The target, translation initiation factor IF-2 subunit beta from Thermoprotei, has the sequence: MGDKDIFDYNVLLERLYESLPKKRVTETIEIPTLNIAHIGLQTQIRNFKEICDIIRREPRICMRFFLKELAARGTIDDSGIFTIYSRVSAQTLNALFRRFLMTYVRCSTCGSLHTVLIRQGKVWVIKCLACGAESPVKPI

The starting binder, a nanobody of 113 residues, has the sequence: DVQLVESGGGLVQPGGSLRLSCAASESITNSHTMAWYRQGPGEQRELVAVIYPYDLTNYADSVKGRFTISRDNAKNMVYLLMSNLRPEDTAVYYCNRLRGGPWGQGTQVTVSS

Predicted structure:
């Protein structure tokens, strides 16, 4: 693992974003609601990869946040469905996702959700593509 | 198609307050990002405030601290509480989904002494 892995996805997004006109207005993205299904004693977020892609976060990082907060196990399959091996209410999942957005996605300086997460070993930084601010965050 | 009807505009003195309302004809406010836009005389329509499905909000810099967007999903309503109004807030205000379809007629807000 290491610093070279951040060169792949987030760096490519940053290069694409820099080719766009820059404005200091609020830049917004459409964030869909979590598509939650309960199957027996398991809980699925069926649009998980889609949501992670929209907020420019690796699905495994998002999954790690949820599983750590829930003290649970789970996996992401090839279709992008996140399965949690316990029964978790939609209310709990929505609250955790809100906390993930506030902590690991939203720029603390300007409030934009147009951000990327840069990981350099034990140092994690949110870089805002709207205002350029960089803010350290605690690794998951 | 969903119809969105804006209301609550009017004439107000600088420093005053207004609450704008947006009624949706269908239940879309709890599943979509909703927004208020405004268009002043001779200007392009601009995004003013946004509310996400998880009730995260964001605002244009010109209105931060003065405007508050909110929603009541049971009533299919979105609101914009405007306080400490200034003459430059004069505009027709529109609500819509963030990337929604046709615009309604809007509601006129005029801030003048």
């Amino acid at each position: 693992m290491g610093d070279k892995d951040i060169f792949d996805y987030n760096v490519l997004l940053e290069r694409l974003y820099e080719s766009l006109p820059k404005k200091r207005v609020t830049e917004t993205i459409e964030i869909p609601t979590l598509n939650i299904a309960h199957i027996g004693l398991q809980t699925q977020i069926r649009n998980f990869k889609e949501i992670c892609d929209i907020i420019r976060r690796e699905p495994r990082i998002c999954m790690r946040f949820f599983l750590k907060e829930l003290a649970a196990r789970g996996t992401i399959d090839d279709s992008g469905i996140f399965t949690i091996y316990s029964r978790v209410s939609a209310q709990t999942l929505n609250a955790l996702f809100r906390r993930f957005l506030m902590t690991y996605v939203r720029c603390s300086t300007c409030g934009s959700l147009h951000t990327v997460l840069i990981r350099q070993g034990k140092v994690w930084v949110i870089k805002c593509l709207a205002c350029g601010a960089e803010s350290p965050v605690k690794p998951i | 198609d969903v119809q969105l009807v804006e209301s609550g505009g009017g004439l107000v003195q600088p420093g005053g307050s207004l609450r704008l309302s947006c009624a949706a004809s269908e239940s879309i406010t709890n599943s979509h990002t909703m927004a208020w836009y405004r268009q002043g005389p001779g200007e392009q329509r601009e995004l003013v405030a946004v509310i996400y499905p998880y009730d995260l909000t964001n605002y244009a810099d010109s209105v931060k601290g003065r405007f508050t967007i909110s929603r009541d999903n049971a009533k299919n309503m979105v609101y914009l509480l405007m306080s400490n109004l200034r003459p430059e807030d004069t505009a027709v205000y529109y609500c819509n989904r963030l990337r929604g379809g046709p615009w309604g007629q809007g509601t006129q807000v005029t801030v003048s002494s």

The site on the target has a helical part, made of Asn94, Phe97, Arg98, Leu101 and Met102, and a loop part, which includes Val25, Glu27 to Leu34, Arg106 and Cys110 to Leu113. The starting binder meets it mainly through CDR2, with further contacts from CDR1, CDR3 and the framework. Numbering is sequential along each chain and follows no antibody scheme.

All structures and outcomes here are computed predictions rather than measurements. Each variant is made from the best design so far, called the baseline, and compared with it.

The variant carrying Y52F and L98F is predicted to underperform the baseline. In the starting binder, Tyr52 of CDR2 rests against target Ile31 and Leu113, and Leu98 of CDR3 against target Thr28 and Ile29. The mutations remove a hydroxyl at one position and add an aromatic ring at the other. The variant cannot be placed reliably, so neither change can be singled out.

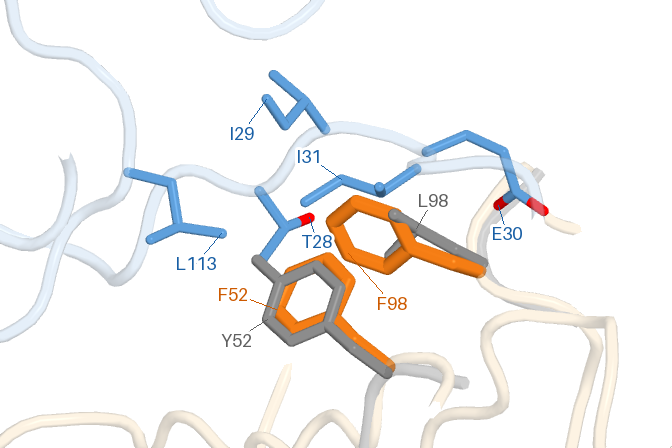
Y52F and L98F are overlaid on the baseline pose near target Thr28, Ile29, Ile31 and Leu113, with old side chains gray, new ones orange and target residues blue. Throughout, dashed lines are the polar contacts of just the one model drawn; some don't hold up in repeat predictions, and the text doesn't count them.

With Y54S and D55S, predicted binding goes down. Binder Tyr54 lies against target Asn94, Phe97 and Arg98, hydrogen bonds to the backbone of target Leu34, and bonds through its own backbone to Arg98, which binder Asp55 only grazes. No dependable pose emerges, but serine is probably too small to span helix and loop as tyrosine does.

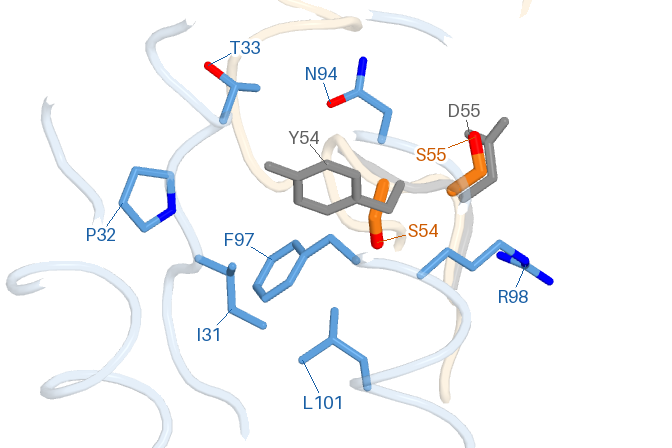
Y54S and D55S are overlaid on the baseline pose beside target Asn94, Phe97 and Arg98.

Relative to the baseline, Y54K with R99G lowers predicted affinity. Lysine puts a positive charge where the binder's ring met target Arg98, while glycine removes a CDR3 side chain that brushed target Thr28 and Ile29. Repulsion and lost packing are plausible causes, although the variant's position on the target is uncertain.

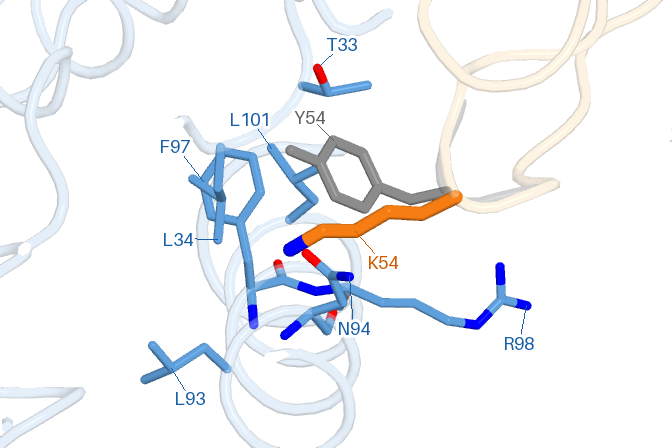
Y54K is overlaid on the baseline pose among target Leu34, Phe97 and Arg98.

The P53V and L56T form of the binder is expected to grip the target less tightly. In the baseline, binder Pro53 touches target Thr33, and binder Leu56 covers target Arg98, Leu101 and Met102. The new contacts are unresolved. Losing proline may loosen CDR2, and the smaller, polar threonine may suit this largely hydrophobic patch poorly.

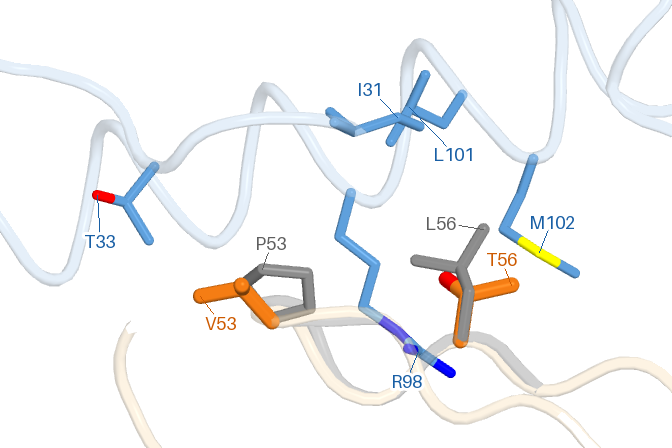
P53V and L56T are overlaid on the baseline pose near target Thr33, Leu101 and Met102.

With S31I and Y59L, the binder is modelled to grip the target worse. Binder Ser31 in CDR1 only skims target Thr33, and binder Tyr59 has no consistent partner on the target. These sparse contacts do not explain the loss, and the variant gives no trustworthy pose.

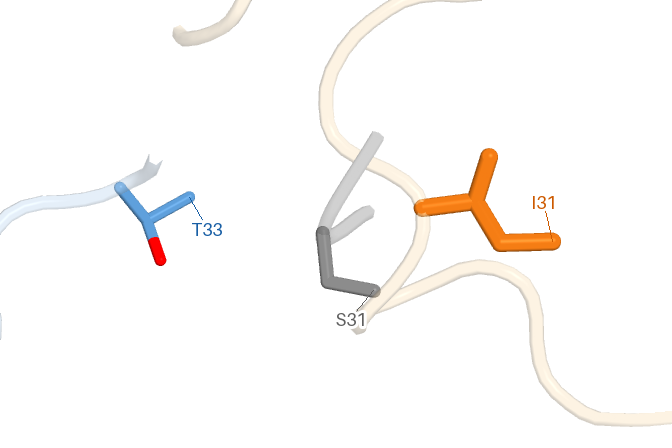
S31I is overlaid on the baseline pose next to target Thr33.

The single mutation L56I is predicted to outperform the baseline. Binder Ile56 keeps the packing against target Leu101 and Met102, gives up the contact with target Arg98, and the pose shifts. Isoleucine is similar to leucine in size and hydrophobicity but branches nearer the backbone, which suggests a better fit of shape to the helix. L56I is carried forward.

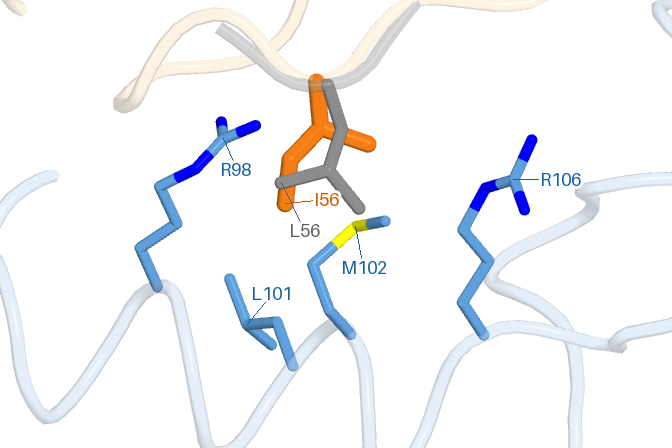
L56I is shown near target Arg98, Leu101 and Met102, with the old binder overlaid on the new pose.

With Y52E and Y54R, predicted binding goes down sharply. In the shifted baseline, binder Tyr52 leans on target Leu113, while binder Tyr54 retains its contacts with the helix and with target Leu34. The variant has no credible placement. Glutamate beside a leucine and arginine beside target Arg98 are both likely mismatches.

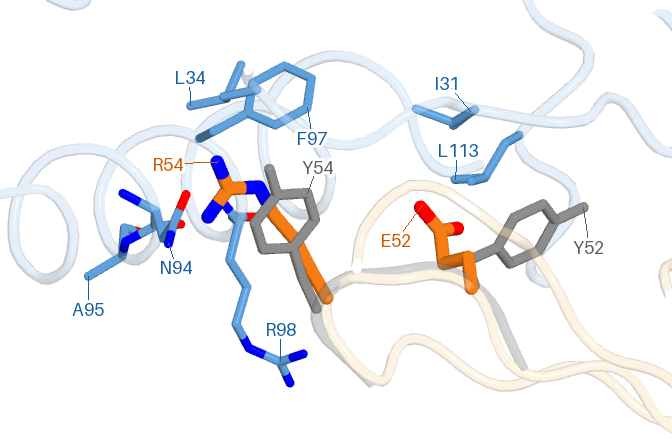
Y52E and Y54R are overlaid on the baseline pose near target Phe97, Arg98 and Leu113.

Against the same baseline, V50L with Y52S lowers computed affinity. Binder Val50 makes no lasting contact with the target, whereas binder Tyr52 meets target Leu113. Serine may leave that leucine uncovered, or the larger residue at position 50 may disturb the nanobody itself. The modelled complex is too uncertain to decide.

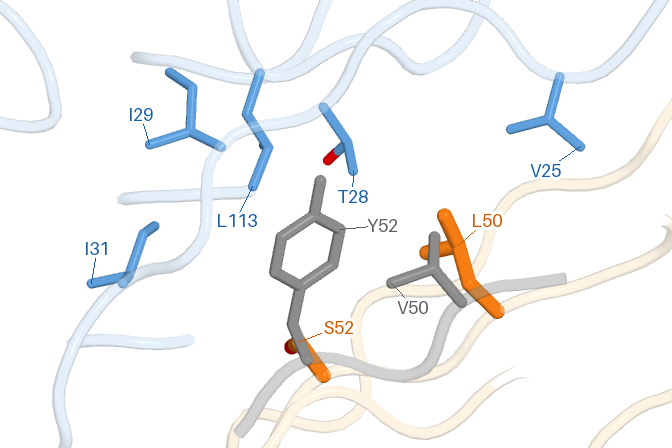
V50L and Y52S are shown with target Ile29, Ile31 and Leu113.

The R99S form is predicted to grip the target far less tightly. In this baseline, binder Arg99 hydrogen bonds to the backbone of target Thr28. Because the mutation stands alone, the loss belongs to this position. Serine presumably cannot reach as far as arginine, although no reliable pose confirms it.

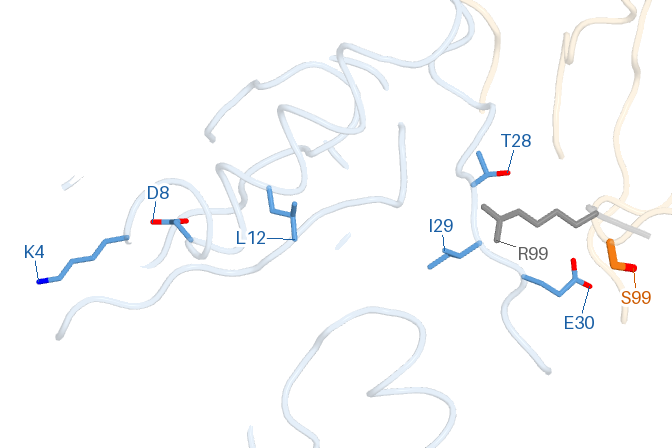
R99S is shown with target Thr28, Ile29 and Glu30.

With Y54F and D55E, the binder is expected to grip the target worse. Phenylalanine keeps the ring of binder Tyr54 but lacks the hydroxyl that bonds to the backbone of target Leu34. Glutamate lengthens a side chain that scarcely reached target Arg98. The hydroxyl may therefore matter, but the paired mutation and an unsettled pose leave this open.

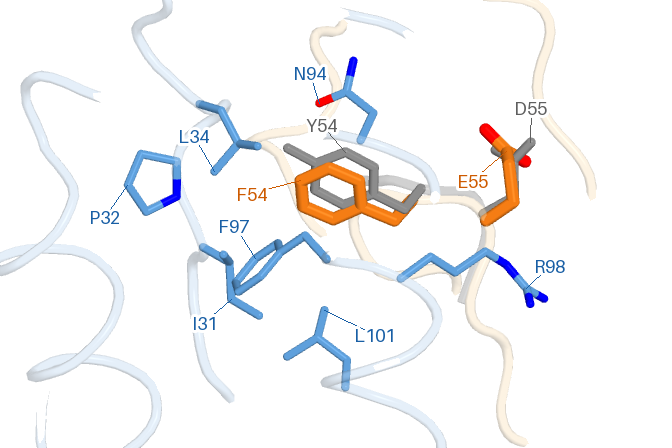
Y54F and D55E are shown with target Leu34, Phe97 and Arg98.

Y54E alone is predicted to underperform the baseline by a wide margin. Glutamate could in principle pair with target Arg98, yet no convincing complex forms. It seems that a complementary charge cannot replace the tyrosine's packing against target Asn94, Phe97 and Arg98 and its hydrogen bond to target Leu34.

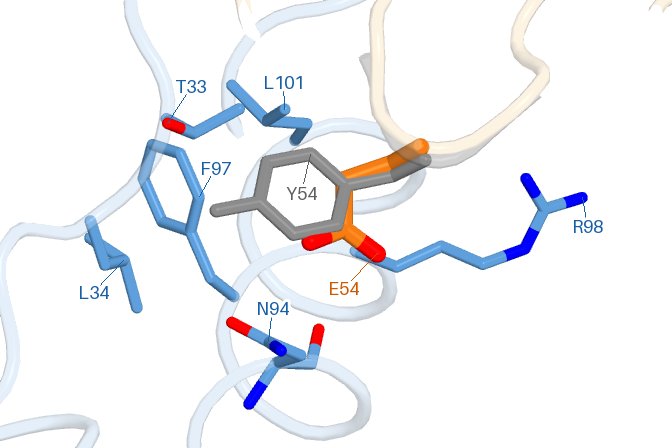
Y54E is overlaid on the baseline pose among target Leu34, Asn94, Phe97 and Arg98.

With Y52F and L98G, predicted binding goes up substantially. Binder Phe52 adds target Glu27 and Ile29 to the existing contact with Leu113. Where binder Leu98 rested on target Thr28, Gly98 forms a backbone-to-backbone hydrogen bond with target Glu27. The pose shifts and CDR1 gains contacts: binder Ser31 pairs its backbone with that of target Ile31, and binder Thr33 meets target Thr28 and bonds to the backbone of target Ile29.

Since Y52F fared worse alongside L98F, removing bulk at binder position 98 may be what lets the target loop draw close. Those variants also differ at position 56, so the effect is not isolated. Both mutations join L56I in the baseline.

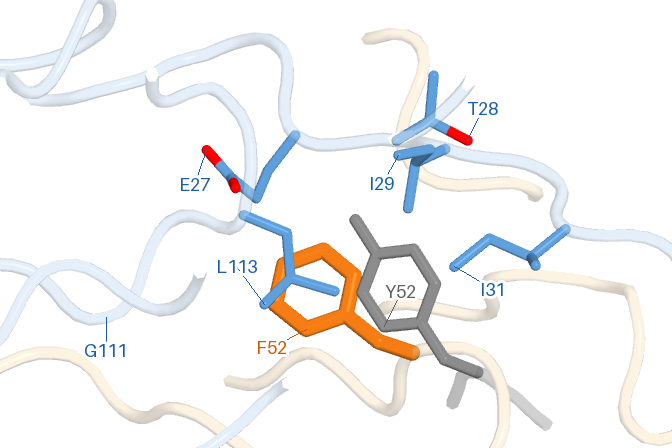
Y52F is shown with target Glu27, Ile29 and Leu113.

Relative to this new baseline, S31N with R99Q lowers predicted affinity. Binder Asn31 keeps the backbone pairing with target Ile31 and touches target Pro32, but loses the serine's side-chain hydrogen bond to the Ile31 backbone. Binder Gln99 only grazes target Val25 and Thr28, where arginine packed against Thr28. The salt bridge from binder Arg97 to target Glu30 also disappears, and any of these losses could contribute.

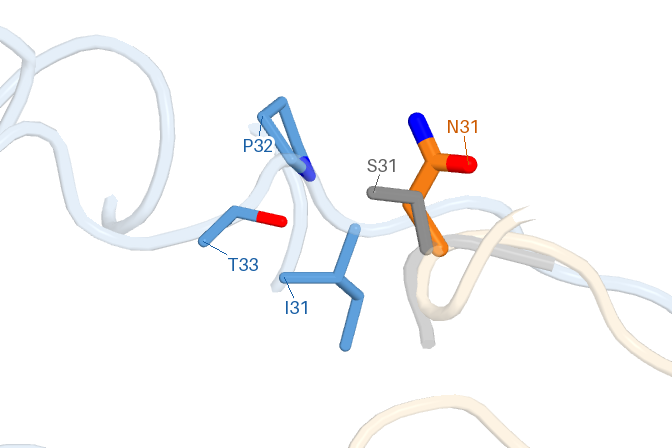
S31N is shown with target Ile31, Pro32 and Thr33.

The R97D and R99K form is modelled to grip the target less tightly. Binder Asp97 retains the hydrogen bond from its backbone to target Thr28, and binder Lys99 lies against Thr28 as arginine did. The salt bridge to target Glu30 is lost, however, and a negative charge near that glutamate is a likely cost.

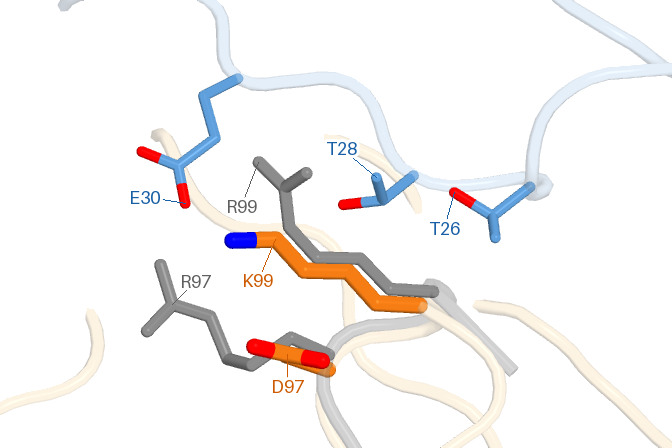
R97D and R99K are shown with target Thr26, Thr28 and Glu30.

With I56A and R97Y, the binder is predicted to grip the target far worse. Alanine offers little of the surface that binder Ile56 presents to target Leu101 and Met102, and tyrosine cannot reproduce the salt bridge from binder Arg97 to target Glu30. Two separate regions are probably weakened at once, though the variant's contacts cannot be assigned with confidence.

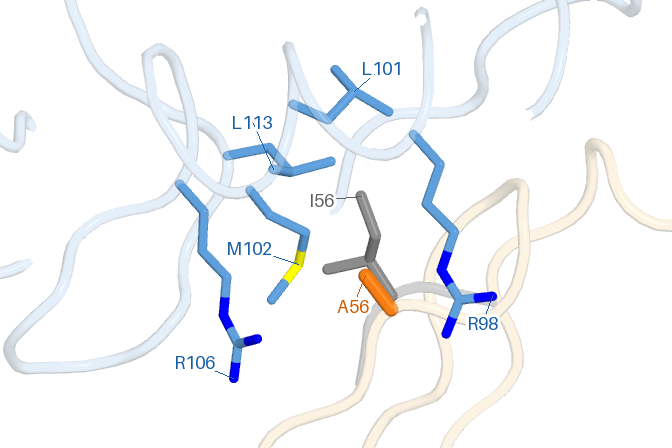
I56A is shown with target Leu101, Met102 and Leu113.

The combination of F52Y and R97N is computed to fall far below the baseline. Binder Tyr52 still meets target Ile29 and Leu113, but exchanges Glu27 for Thr28. Binder Asn97 loses both the backbone hydrogen bond to target Thr28 and the salt bridge to target Glu30, and binder Tyr37 no longer bonds to the backbone of target Val25. The hold on the target loop appears to loosen, with neither mutation separately accountable.

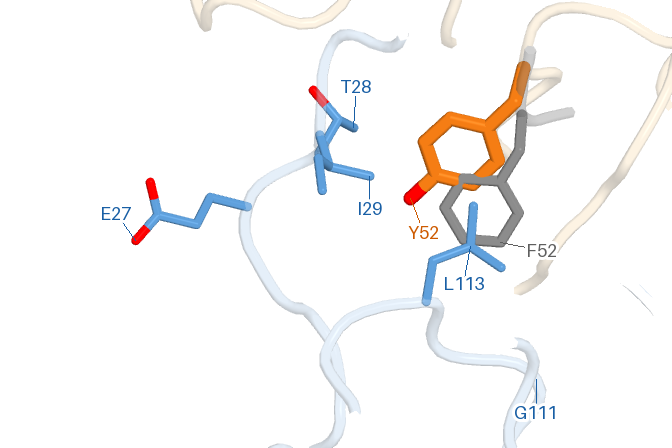
F52Y is shown with target Glu27, Thr28, Ile29 and Leu113.

With F52L and R97K, predicted binding goes up. Binder Leu52 touches only target Leu113, and binder Lys97 keeps the backbone hydrogen bond to target Thr28 without the salt bridge. Binder Ser31 gains packing against target Pro32, and binder Asn58 moves its hydrogen bond from the backbone of target Cys110 to that of Gly111. The bonds from binder Tyr37 to target Val25 and from binder Gly98 to target Glu27 are lost. This exchange does not clearly explain the gain, but it indicates that the salt bridge is dispensable here. Both mutations are kept.

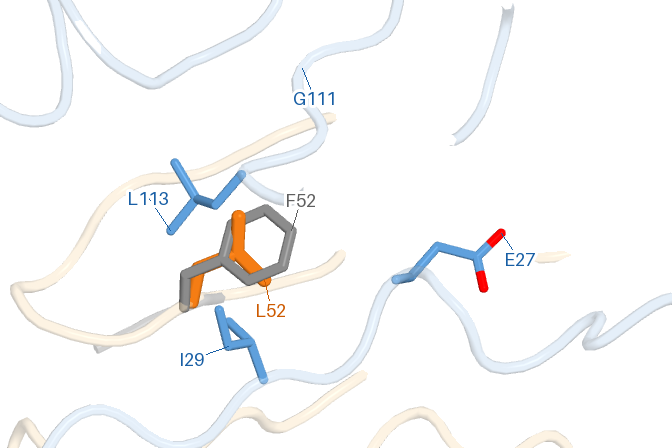
F52L is shown with target Glu27, Ile29, Gly111 and Leu113.

The best design overall carries Y52L, L56I, R97K and L98G relative to the start. It is predicted to bind far better than the starting nanobody, with moderate confidence in the modelled interface.

Its sequence is: DVQLVESGGGLVQPGGSLRLSCAASESITNSHTMAWYRQGPGEQRELVAVILPYDITNYADSVKGRFTISRDNAKNMVYLLMSNLRPEDTAVYYCNKGRGGPWGQGTQVTVSS

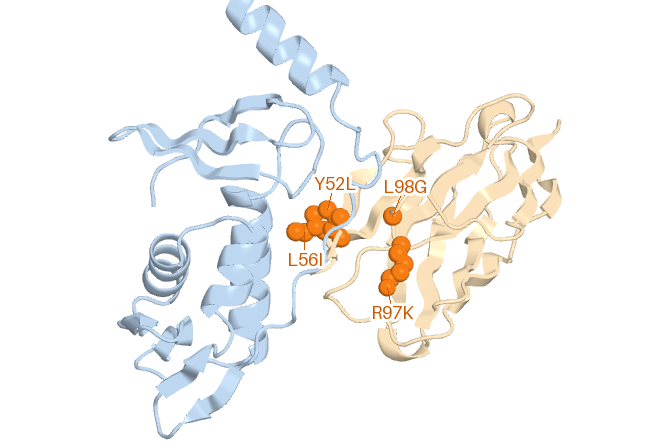
The final complex is shown with the target pale blue, the binder pale orange and the side chains that differ from the start as orange spheres.

Taken together, the predictions favor a binder that packs CDR2 against the target's helical patch while CDR1 and CDR3 hold the loop around target Thr28 to Pro32, largely through hydrogen bonds involving backbone atoms. Binder position 54 is best left as tyrosine, whose ring meets target Ile31, Phe97, Arg98 and Leu101 and whose hydroxyl reaches the loop backbone. Position 56 favors isoleucine against target Leu101, Met102 and Leu113, and position 52 a nonpolar side chain against Leu113. Binder Ser31, Thr33, Pro53 and Asn58 supply further contacts along the target's loops.

In CDR3, the favored designs have a long, positively charged residue at 97, glycine at 98 and arginine at 99, although the preferences at 52, 97 and 98 rest on paired mutations. The clearest changes to avoid are glutamate at 54 and serine at 99, each predicted to be very costly alone. Less directly, the predictions disfavor other replacements of Tyr54, small or strongly polar residues at 52 and 56, and neutral or acidic residues at 97.